# Substitutions in a nanobody against a phosphosugar-binding regulator

The target is a phosphosugar-binding transcriptional regulator from Lactobacillales, possibly a single domain of it.

Target sequence: MVFTSDIYKDIHLNYERLSDTERKVVDFILKSDDVDKLKLKDIKDVLYVSNATIIRACKKLNHPTFNSLKSAFVKSEKEKSTYPLEVDFSYILDGIKKETLATLELIDEKNVDQICNCLIEARRIFCVGLDGSSQVASEFNRKLKSMDIWTNNYSDQSLVDCIPYISTDQDVVIIFSLSGQIDDINENMLKVKRKGTTIIAVTNVTANKLKLISTHVLVTYNDPDDRRTLYSRLMLHALSTVIYEKLRTKVPSFE

Starting nanobody, numbered sequentially along the chain: QVQLVESGGGLVQAGGSLRLSCAASGFTFPIKGMHWYRQAPGKEREWVAAIFYITGNTHYADSVKGRFTISRDNAKNTVYLQMNSLKPEDTAVYYCNVRAPRRGGPNIDYWGQGTQVTVSA

This is the structural model for those sequences.
């Protein structure tokens, strides 16, 4: 009767309503490798929180119990593996429309404004993107340079590996990663974070580890009921365009 | 000619206050922010504070948070550093810095000549 919303979308939309302690609970769950096996005791033993705190966090995420919340994560993982064998053209167009609208609906203007301020204030900007995301990073780098905001484009893992050794707390890394699940990148971003460097991630709503490492996040969304191969960097380009257009309203022209 | 001129340094007893000024002139581009750095004898130059006038944000090194305040006169290209509760460890030459954008390359740093701050025990 009542359909269940995507748990990652619900977390994104409701995170600010959570108390500091409730956020710690949610962050702990997001870091877990196997949520299905988590028990209340596991959370309580590490975070020293009450059952009531855990249940309040669940309820604020639209789940009446901890088990309901766990089931939402399990459902999301099962649907990720489903692939339709037959796709007509209207299904393709509808998928693109849904992803675009859902992605745009998740954008928060205050968050984009904070991202822009980081980019304006940065001493150096490292634009990072690998594989198919390298073109998103390269295009964003070109757009910033056209505004006289100097950036460095990092599209090679060996170059990305160098960033932790040269970044400072006055620098910004902006990373474009469709999946956000590349361990080598996440390990490098942990090192960058320890340097005090600002990390901006433009990545999928399910990229839990990268999101938790990052200072600011913009997310792409895909409908878990619609897990076709229509994953593309189109939404990464859309979000990079949102950042760029907001920057244009904030930075005066040198004309 | 591009100039950054610091003033307001001097000798002060521990617990005292000083206000530094940095006046900027001769820039052909809008200044987007100004920084204070300091260098104690035998040490490397370290960042102290920044003000970014486009964003309105100020930032401070941990060693000076709560004691120093950076501010700007909107009518002039002048930035101030109010230094309260000064400690002997704050003794240094204080430098003003502007990071200038340039087309086709990384930003260029412009530095003032520095002003001496000496905090006696």
């Amino acid at each position: 009767m009542v359909f269940t919303s995507d748990i990652y979308k619900d977390i994104h939309l409701n995170y600010e309503r959570l108390s500091d302690t409730e956020r710690k609970v949610v962050d702990f769950i997001l870091k877990s490798d196997d949520v299905d096996k988590l028990k209340l005791k596991d959370i309580k033993d590490v975070l020293y929180v009450s059952n009531a705190t855990i249940i309040r966090a669940c309820k604020k995420l639209n789940h009446p119990t901890f088990n309901s919340l766990k089931s939402a994560f399990v459902k999301s993982e099962k649907e990720k593996s489903t692939y339709p064998l037959e796709v007509d053209f209207s299904y393709i167009l509808d998928g693109i429309k849904k992803e675009t609208l859902a992605t745009l609906e998740l954008i928060d203007e205050k968050n984009v404004d904070q991202i822009c301020n980081c980019l304006i204030e940065a001493r150096r900007i490292f634009c990072v993107g690998l594989d198919g995301s390298s073109q998103v990073a390269s295009e964003f780098n070109r757009k910033l340079k056209s505004m006289d905001i100097w950036t460095n484009n990092y599209s090679d893992q060996s170059l990305v590996d160098c960033i932790p050794y040269i970044s400072t707390d006055q620098d910004v890394v902006i990373i474009f990663s469709l999946s956000g699940q590349i361990d080598d990148i996440n390990e490098n971003m942990l090192k960058v974070k320890r340097k005090g460097t600002t990390i901006i991630a433009v990545t999928n709503v399910t990229a839990n580890k990268l999101k938790l490492i990052s200072t600011h996040v913009l997310v792409t969304y895909n409908d878990p009921d619609d897990r076709r191969t229509l994953y593309s960097r189109l939404m990464l380009h859309a979000l990079s365009t949102v950042i760029y257009e907001k920057l244009r309203t904030k930075v005066p022209s040198f004309e | 000619q591009v100039q950054l001129v610091e003033s307001g340094g001097g000798l002060v007893q521990a617990g005292g206050s000083l206000r530094l000024s940095c006046a900027a002139s001769g820039f052909t581009f809008p200044i987007k922010g100004m920084h204070w750095y300091r260098q104690a004898p035998g040490k490397e130059r370290e960042w102290v504070a920044a003000i970014f006038y486009i964003t309105g944000n100020t930032h401070y090194a941990d060693s000076v948070k709560g004691r120093f305040t950076i501010s700007r006169d909107n009518a002039k290209n002048t930035v101030y550093l109010q230094m309260n509760s000064l400690k002997p460890e704050d003794t240094a030459v204080y430098y003003c810095n502007v990071r200038a954008p340039r087309r086709g390359g990384p930003n260029i740093d412009y530095w003032g000549q520095g002003t001496q701050v000496t905090v006696s025990a």

All structures and outcomes here are computed predictions rather than measurements.

1. P101R is predicted to leave the nanobody a stronger binder. In CDR3, Pro101 packs against the target's Phe254. Arg101 keeps that contact and adds hydrogen bonds to the target backbone at Met147 and Pro252, probably because its long side chain can both lie against a ring and reach carbonyl oxygens. Lys32 in CDR1 also gains packing against the target's Glu121 and backbone hydrogen bonds at Ile120 and Ala122. The substitution is carried forward.

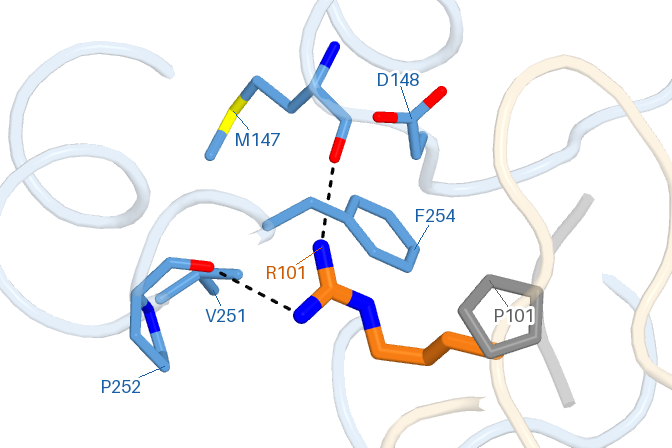
P101R is shown with the target's Met147, Pro252 and Phe254, with the old side chain gray, the new one orange and target residues blue. The close-ups each come from a single predicted structure, whose polar contacts are dashed; the description keeps to bonds found in a majority of the models.

2. Should R101T+R102I be made, recognition of the target is expected to deteriorate. Thr101 rests against the target's Asp148 but gives up both the backbone hydrogen bonds and the packing on Phe254. Its CDR3 neighbor Arg102 only grazes Asp148 and Phe254, and Ile102 makes no lasting contact. Threonine's short reach is a plausible cause, although either substitution may contribute. Both arginines stay.

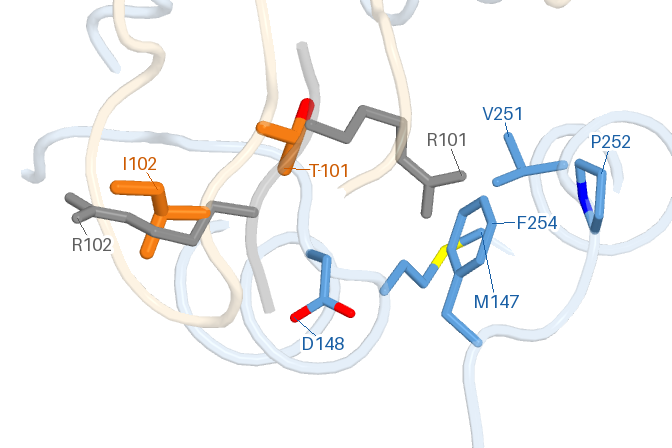
R101T+R102I is shown with the target's Met147, Asp148, Pro252 and Phe254.

3. The R103Y variant is predicted to bind far worse than the best design so far. Arg103 in CDR3 lies against the target's Asp148 and Phe254, whereas tyrosine merely brushes Asp148. Arg101 gains packing on Asp148 but loses its hydrogen bond to Pro252, while the binder's Trp47 and Ile54 lose their packing on Gln170 and Pro252, respectively. A flexible, positive side chain seems to suit this acidic and aromatic pair better than a neutral ring. Arg103 is kept.

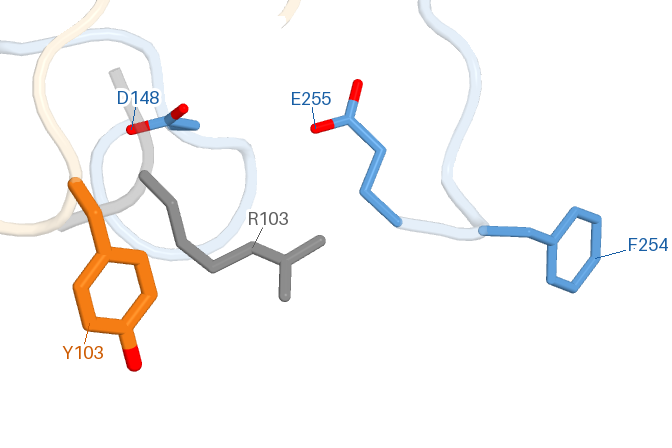
R103Y is shown with the target's Asp148, Phe254 and Glu255.

4. R102L+P106V leaves the nanobody a much weaker binder in the model. In CDR3, Pro106 loses its packing on the target's Trp150 when it becomes valine, and Leu102 makes no stable contact. The binder shifts: its Lys32 leaves Ile120 and Glu121 for a salt bridge with Asp148, its Arg101 meets Trp150, and its Pro30 leaves Phe254. Proline may both fit the tryptophan ring and brace the loop, but its role is not isolated here. The pair is discarded.

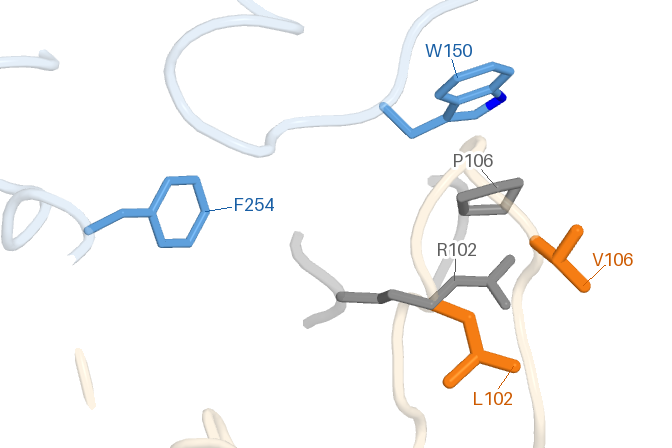
R102L+P106V is shown with the target's Trp150 and Phe254.

5. With T55N, predicted recognition deteriorates sharply. Thr55 in CDR2 nestles against Asn117, Ile120 and Glu121 on a target helix and hydrogen-bonds to Glu121. The variant has no reliable modelled placement, so its contacts are unknown. Asparagine can also form hydrogen bonds, but it lacks threonine's compact, branched shape, which this spot may require. Thr55 remains.

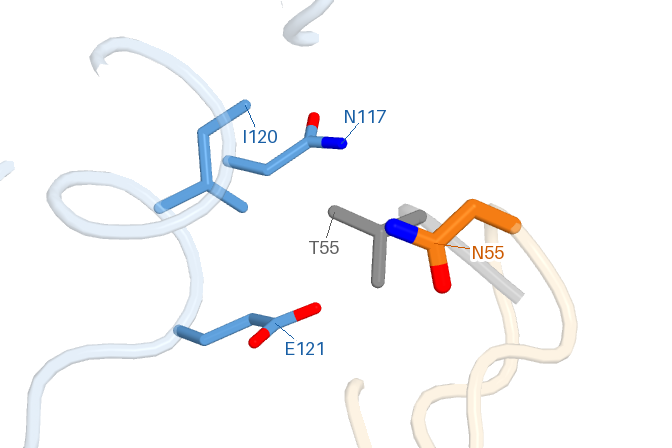
T55N is shown with the target's Asn117, Ile120 and Glu121, with the variant laid onto the earlier design's pose.

6. When P30V+N57Q is compared with the best design so far, its computed binding is far worse. Pro30 in CDR1 normally packs against the target's Phe254, and Asn57 in CDR2 hydrogen-bonds to Glu121. The model cannot position the variant with confidence. Valine could loosen CDR1, or glutamine's extra methylene could misplace the amide. Neither substitution is adopted.

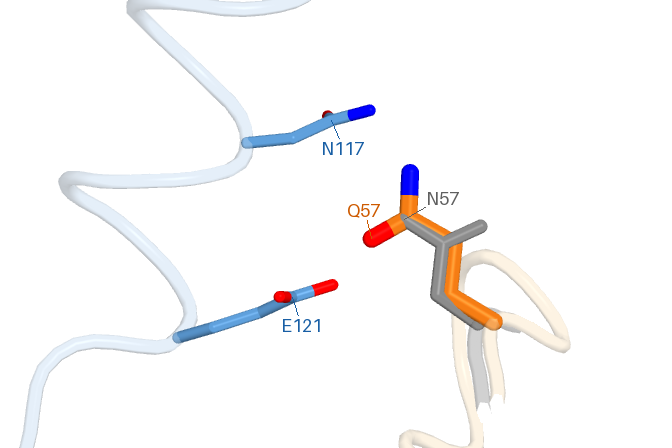
N57Q is shown with the target's Asn117 and Glu121, with the variant superimposed on the earlier design's pose.

7. G105E+N107R is expected to make the nanobody a far weaker binder. In CDR3, Gly105 lightly touches the target's Trp150, and Asn107 hydrogen-bonds to the backbone of Arg123. No dependable binding arrangement emerges for the variant. Glutamate may restrict a turn that needs glycine, and arginine may be repelled by the target's Arg123, but these effects cannot be separated. The pair is dropped.

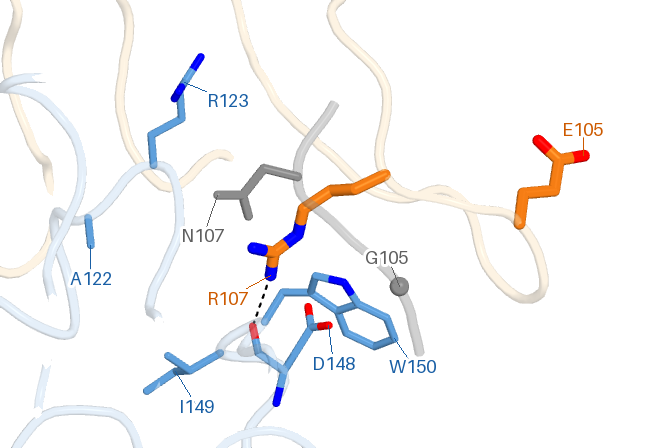
G105E+N107R is shown with the target's Arg123, Asp148 and Trp150.

8. Should H59R+R101L be made, predicted recognition will continue about unaltered. In CDR2, His59 hydrogen-bonds to and packs against the target's Glu121, and Arg59 forms a salt bridge there instead. Leu101 keeps the packing on Phe254 but cannot make arginine's side-chain hydrogen bonds to the target backbone. Either the salt bridge offsets that loss, or a sizeable side chain against Phe254 supplies much of what position 101 needs. The best design so far stands.

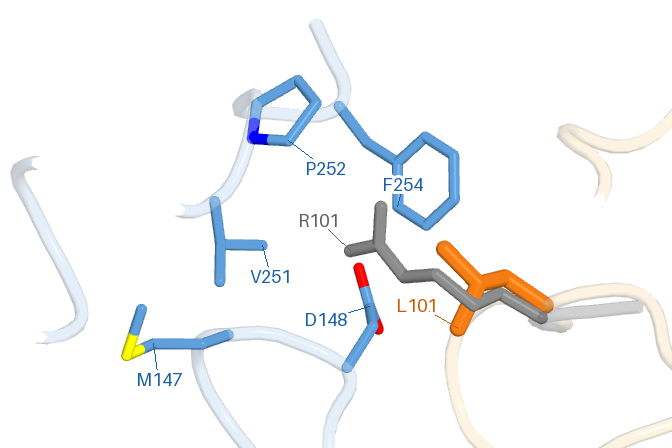
R101L is shown with the target's Met147, Pro252 and Phe254.

9. The Y53V+G104R variant is predicted to bind better than the best design so far. Neither tyrosine nor valine at CDR2 position 53 makes lasting contact with the target. Position 104 in CDR3 hydrogen-bonds through its own backbone to the target's Asp148 both before and after, and the framework's Tyr37 loses a hydrogen bond to Gln170. The contacts therefore do not explain the gain. Added positive charge near Asp148 might help, but neither substitution can be credited alone. Both are carried forward.

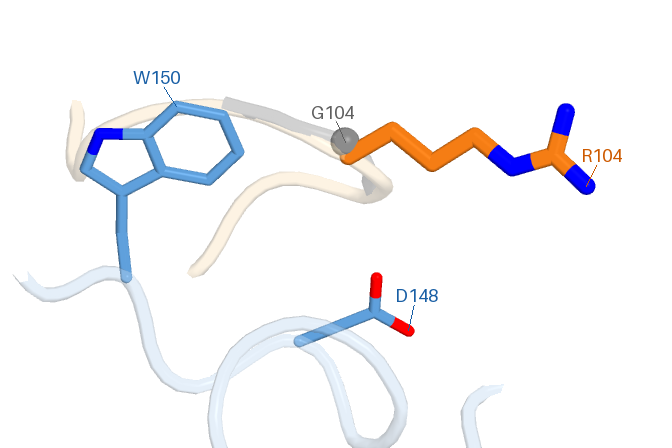
G104R is shown with the target's Asp148 and Trp150.

10. T55R leaves the nanobody a much weaker predicted binder. It removes the threonine that fits against the target's Asn117, Ile120 and Glu121, and the modelled complex becomes uncertain. Arginine could in principle pair with Glu121, but it is probably too bulky to sit so close to the helix. Together with T55N, this suggests that shape matters more here than complementary charge. Thr55 is again retained.

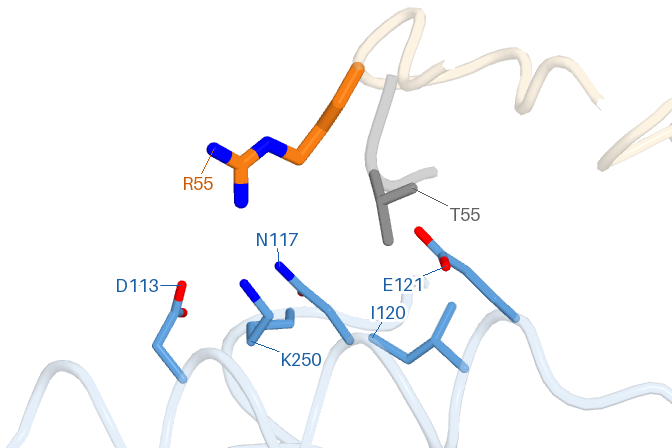
T55R is shown with the target's Asn117, Ile120 and Glu121, with the variant overlaid on the earlier design's pose.

11. If F52L+R101G is introduced, recognition is expected to deteriorate greatly. Phe52 in CDR2 packs against the target's Glu121, while Arg101 engages Met147, Pro252 and Phe254. The variant finds no trustworthy placement. Leucine lacks the flat aromatic face and glycine has no side chain, so two parts of the interface may weaken at once. Neither is kept.

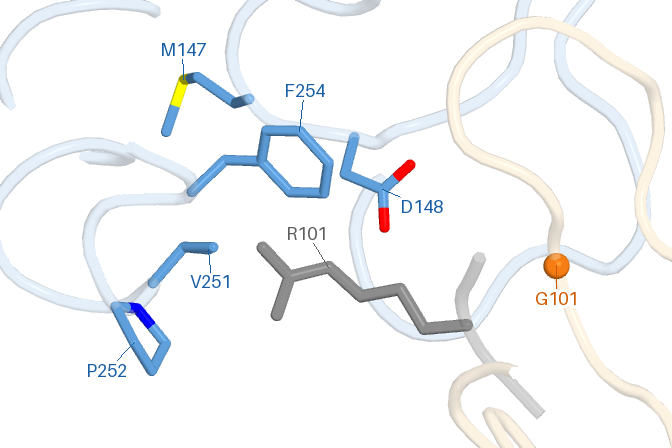
R101G is shown with the target's Met147, Pro252 and Phe254.

12. Against the best design so far, F52Q+R101N is computed to bind far worse. The same contacts are at stake, and again the binder's position is uncertain. Glutamine replaces the ring beside the target's Glu121 with a flexible amide, and asparagine is probably too short to cover Phe254 and reach the target backbone. Since both positions change together again, their shares are unknown. Phe52 and Arg101 stay.

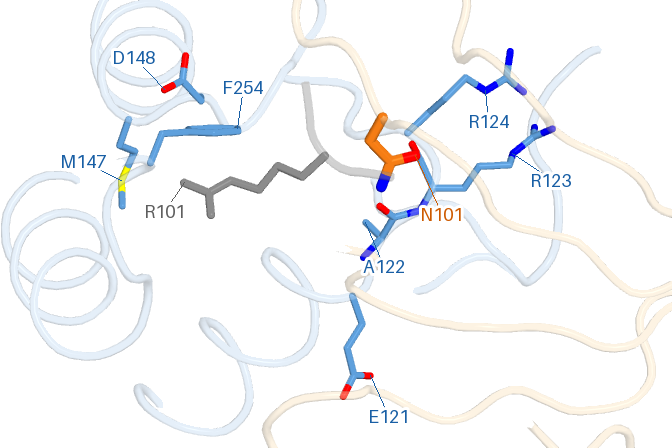
R101N is shown with the target's Met147, Asp148 and Phe254, with the variant laid onto the earlier design's pose.

13. H35Y+H59R leaves the nanobody a roughly equal binder, by prediction. Histidine and tyrosine at CDR1 position 35 both just skim the target's Gln170, although the binder's Tyr37 regains its hydrogen bond to that residue. Arg59 replaces histidine's hydrogen bond to Glu121 with only a glancing contact, so the salt bridge of trial 8 does not recur. Both positions appear fairly tolerant, but the pair is not carried forward.

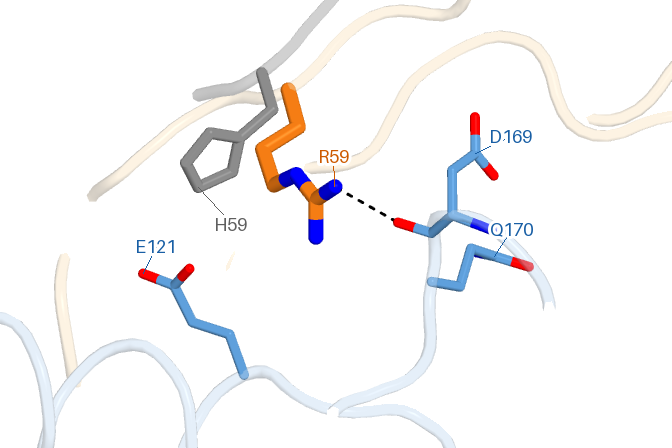
H59R is shown with the target's Glu121, Asp169 and Gln170.

14. Should P30K+T55V be made, modelled recognition will fall steeply. Lysine replaces the proline that rests on the target's Phe254. Valine preserves the shape of Thr55 but lacks the hydroxyl suited to hydrogen bonding with Glu121. The variant cannot be placed reliably. A need for both shape and hydroxyl would fit every substitution at position 55, although P30K could also account for this result. Both are set aside.

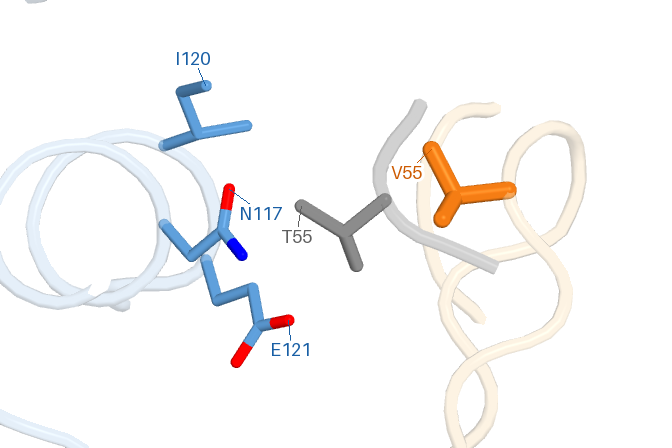
T55V is shown with the target's Asn117, Ile120 and Glu121, with the variant superimposed on the earlier design's pose.

15. The predicted binding of N57T+R102F is far worse than that of the best design so far. Asn57 hydrogen-bonds to the target's Glu121, and threonine may be too short to do so. Phenylalanine removes the positive charge of Arg102, which has only slight contact with Asp148 and Phe254. With no convincing complex to inspect, the cause remains open, and neither substitution is kept.

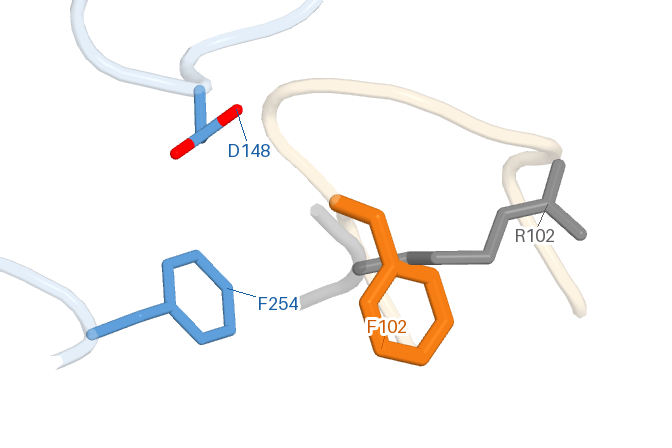
R102F is shown with the target's Asp148 and Phe254, with the variant overlaid on the earlier design's pose.

The best design overall is that of trial 9, which carries Y53V+P101R+G104R. It has a confidently modelled interface and is predicted to bind far better than the starting nanobody.

Final sequence: QVQLVESGGGLVQAGGSLRLSCAASGFTFPIKGMHWYRQAPGKEREWVAAIFVITGNTHYADSVKGRFTISRDNAKNTVYLQMNSLKPEDTAVYYCNVRARRRRGPNIDYWGQGTQVTVSA

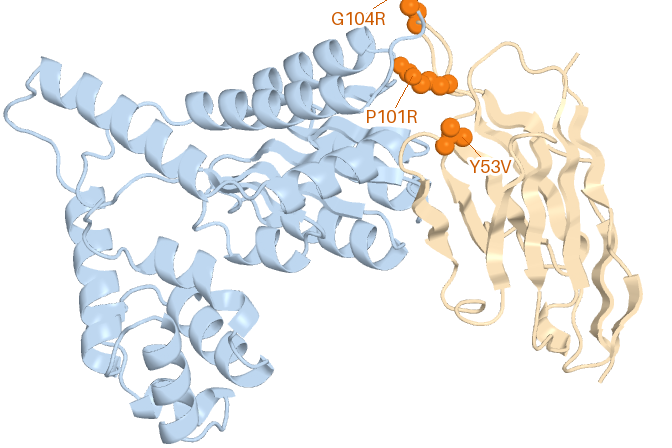
The whole final complex is shown with the target pale blue, the binder pale orange and the side chains that differ from the start as orange spheres.

The predictions favor a binder that engages two main patches of this target. At the helix bearing Glu121, they favor the binder's small, hydroxyl-bearing Thr55, supported by aromatic Phe52, polar Asn57 and Lys32, with either histidine or arginine tolerated at position 59. Around the target's Asp148, Pro252 and Phe254, they favor long, positive side chains. Arg101 packs and donates hydrogen bonds to the target backbone, Arg103 lies against Asp148 and Phe254, and Arg104 is favored in combination with Val53. The binder's Pro30 and Pro106 rest on the aromatic rings of Phe254 and Trp150, while Asn107 anchors to the backbone of Arg123.

The clearest things to avoid are larger side chains at binder position 55 and tyrosine at 103. The predictions also disfavor short side chains at 101, hydrophobic ones at 102, glutamate at 105, and replacement of Pro30, Phe52, Asn57, Pro106 or Asn107, although that evidence comes only from paired substitutions.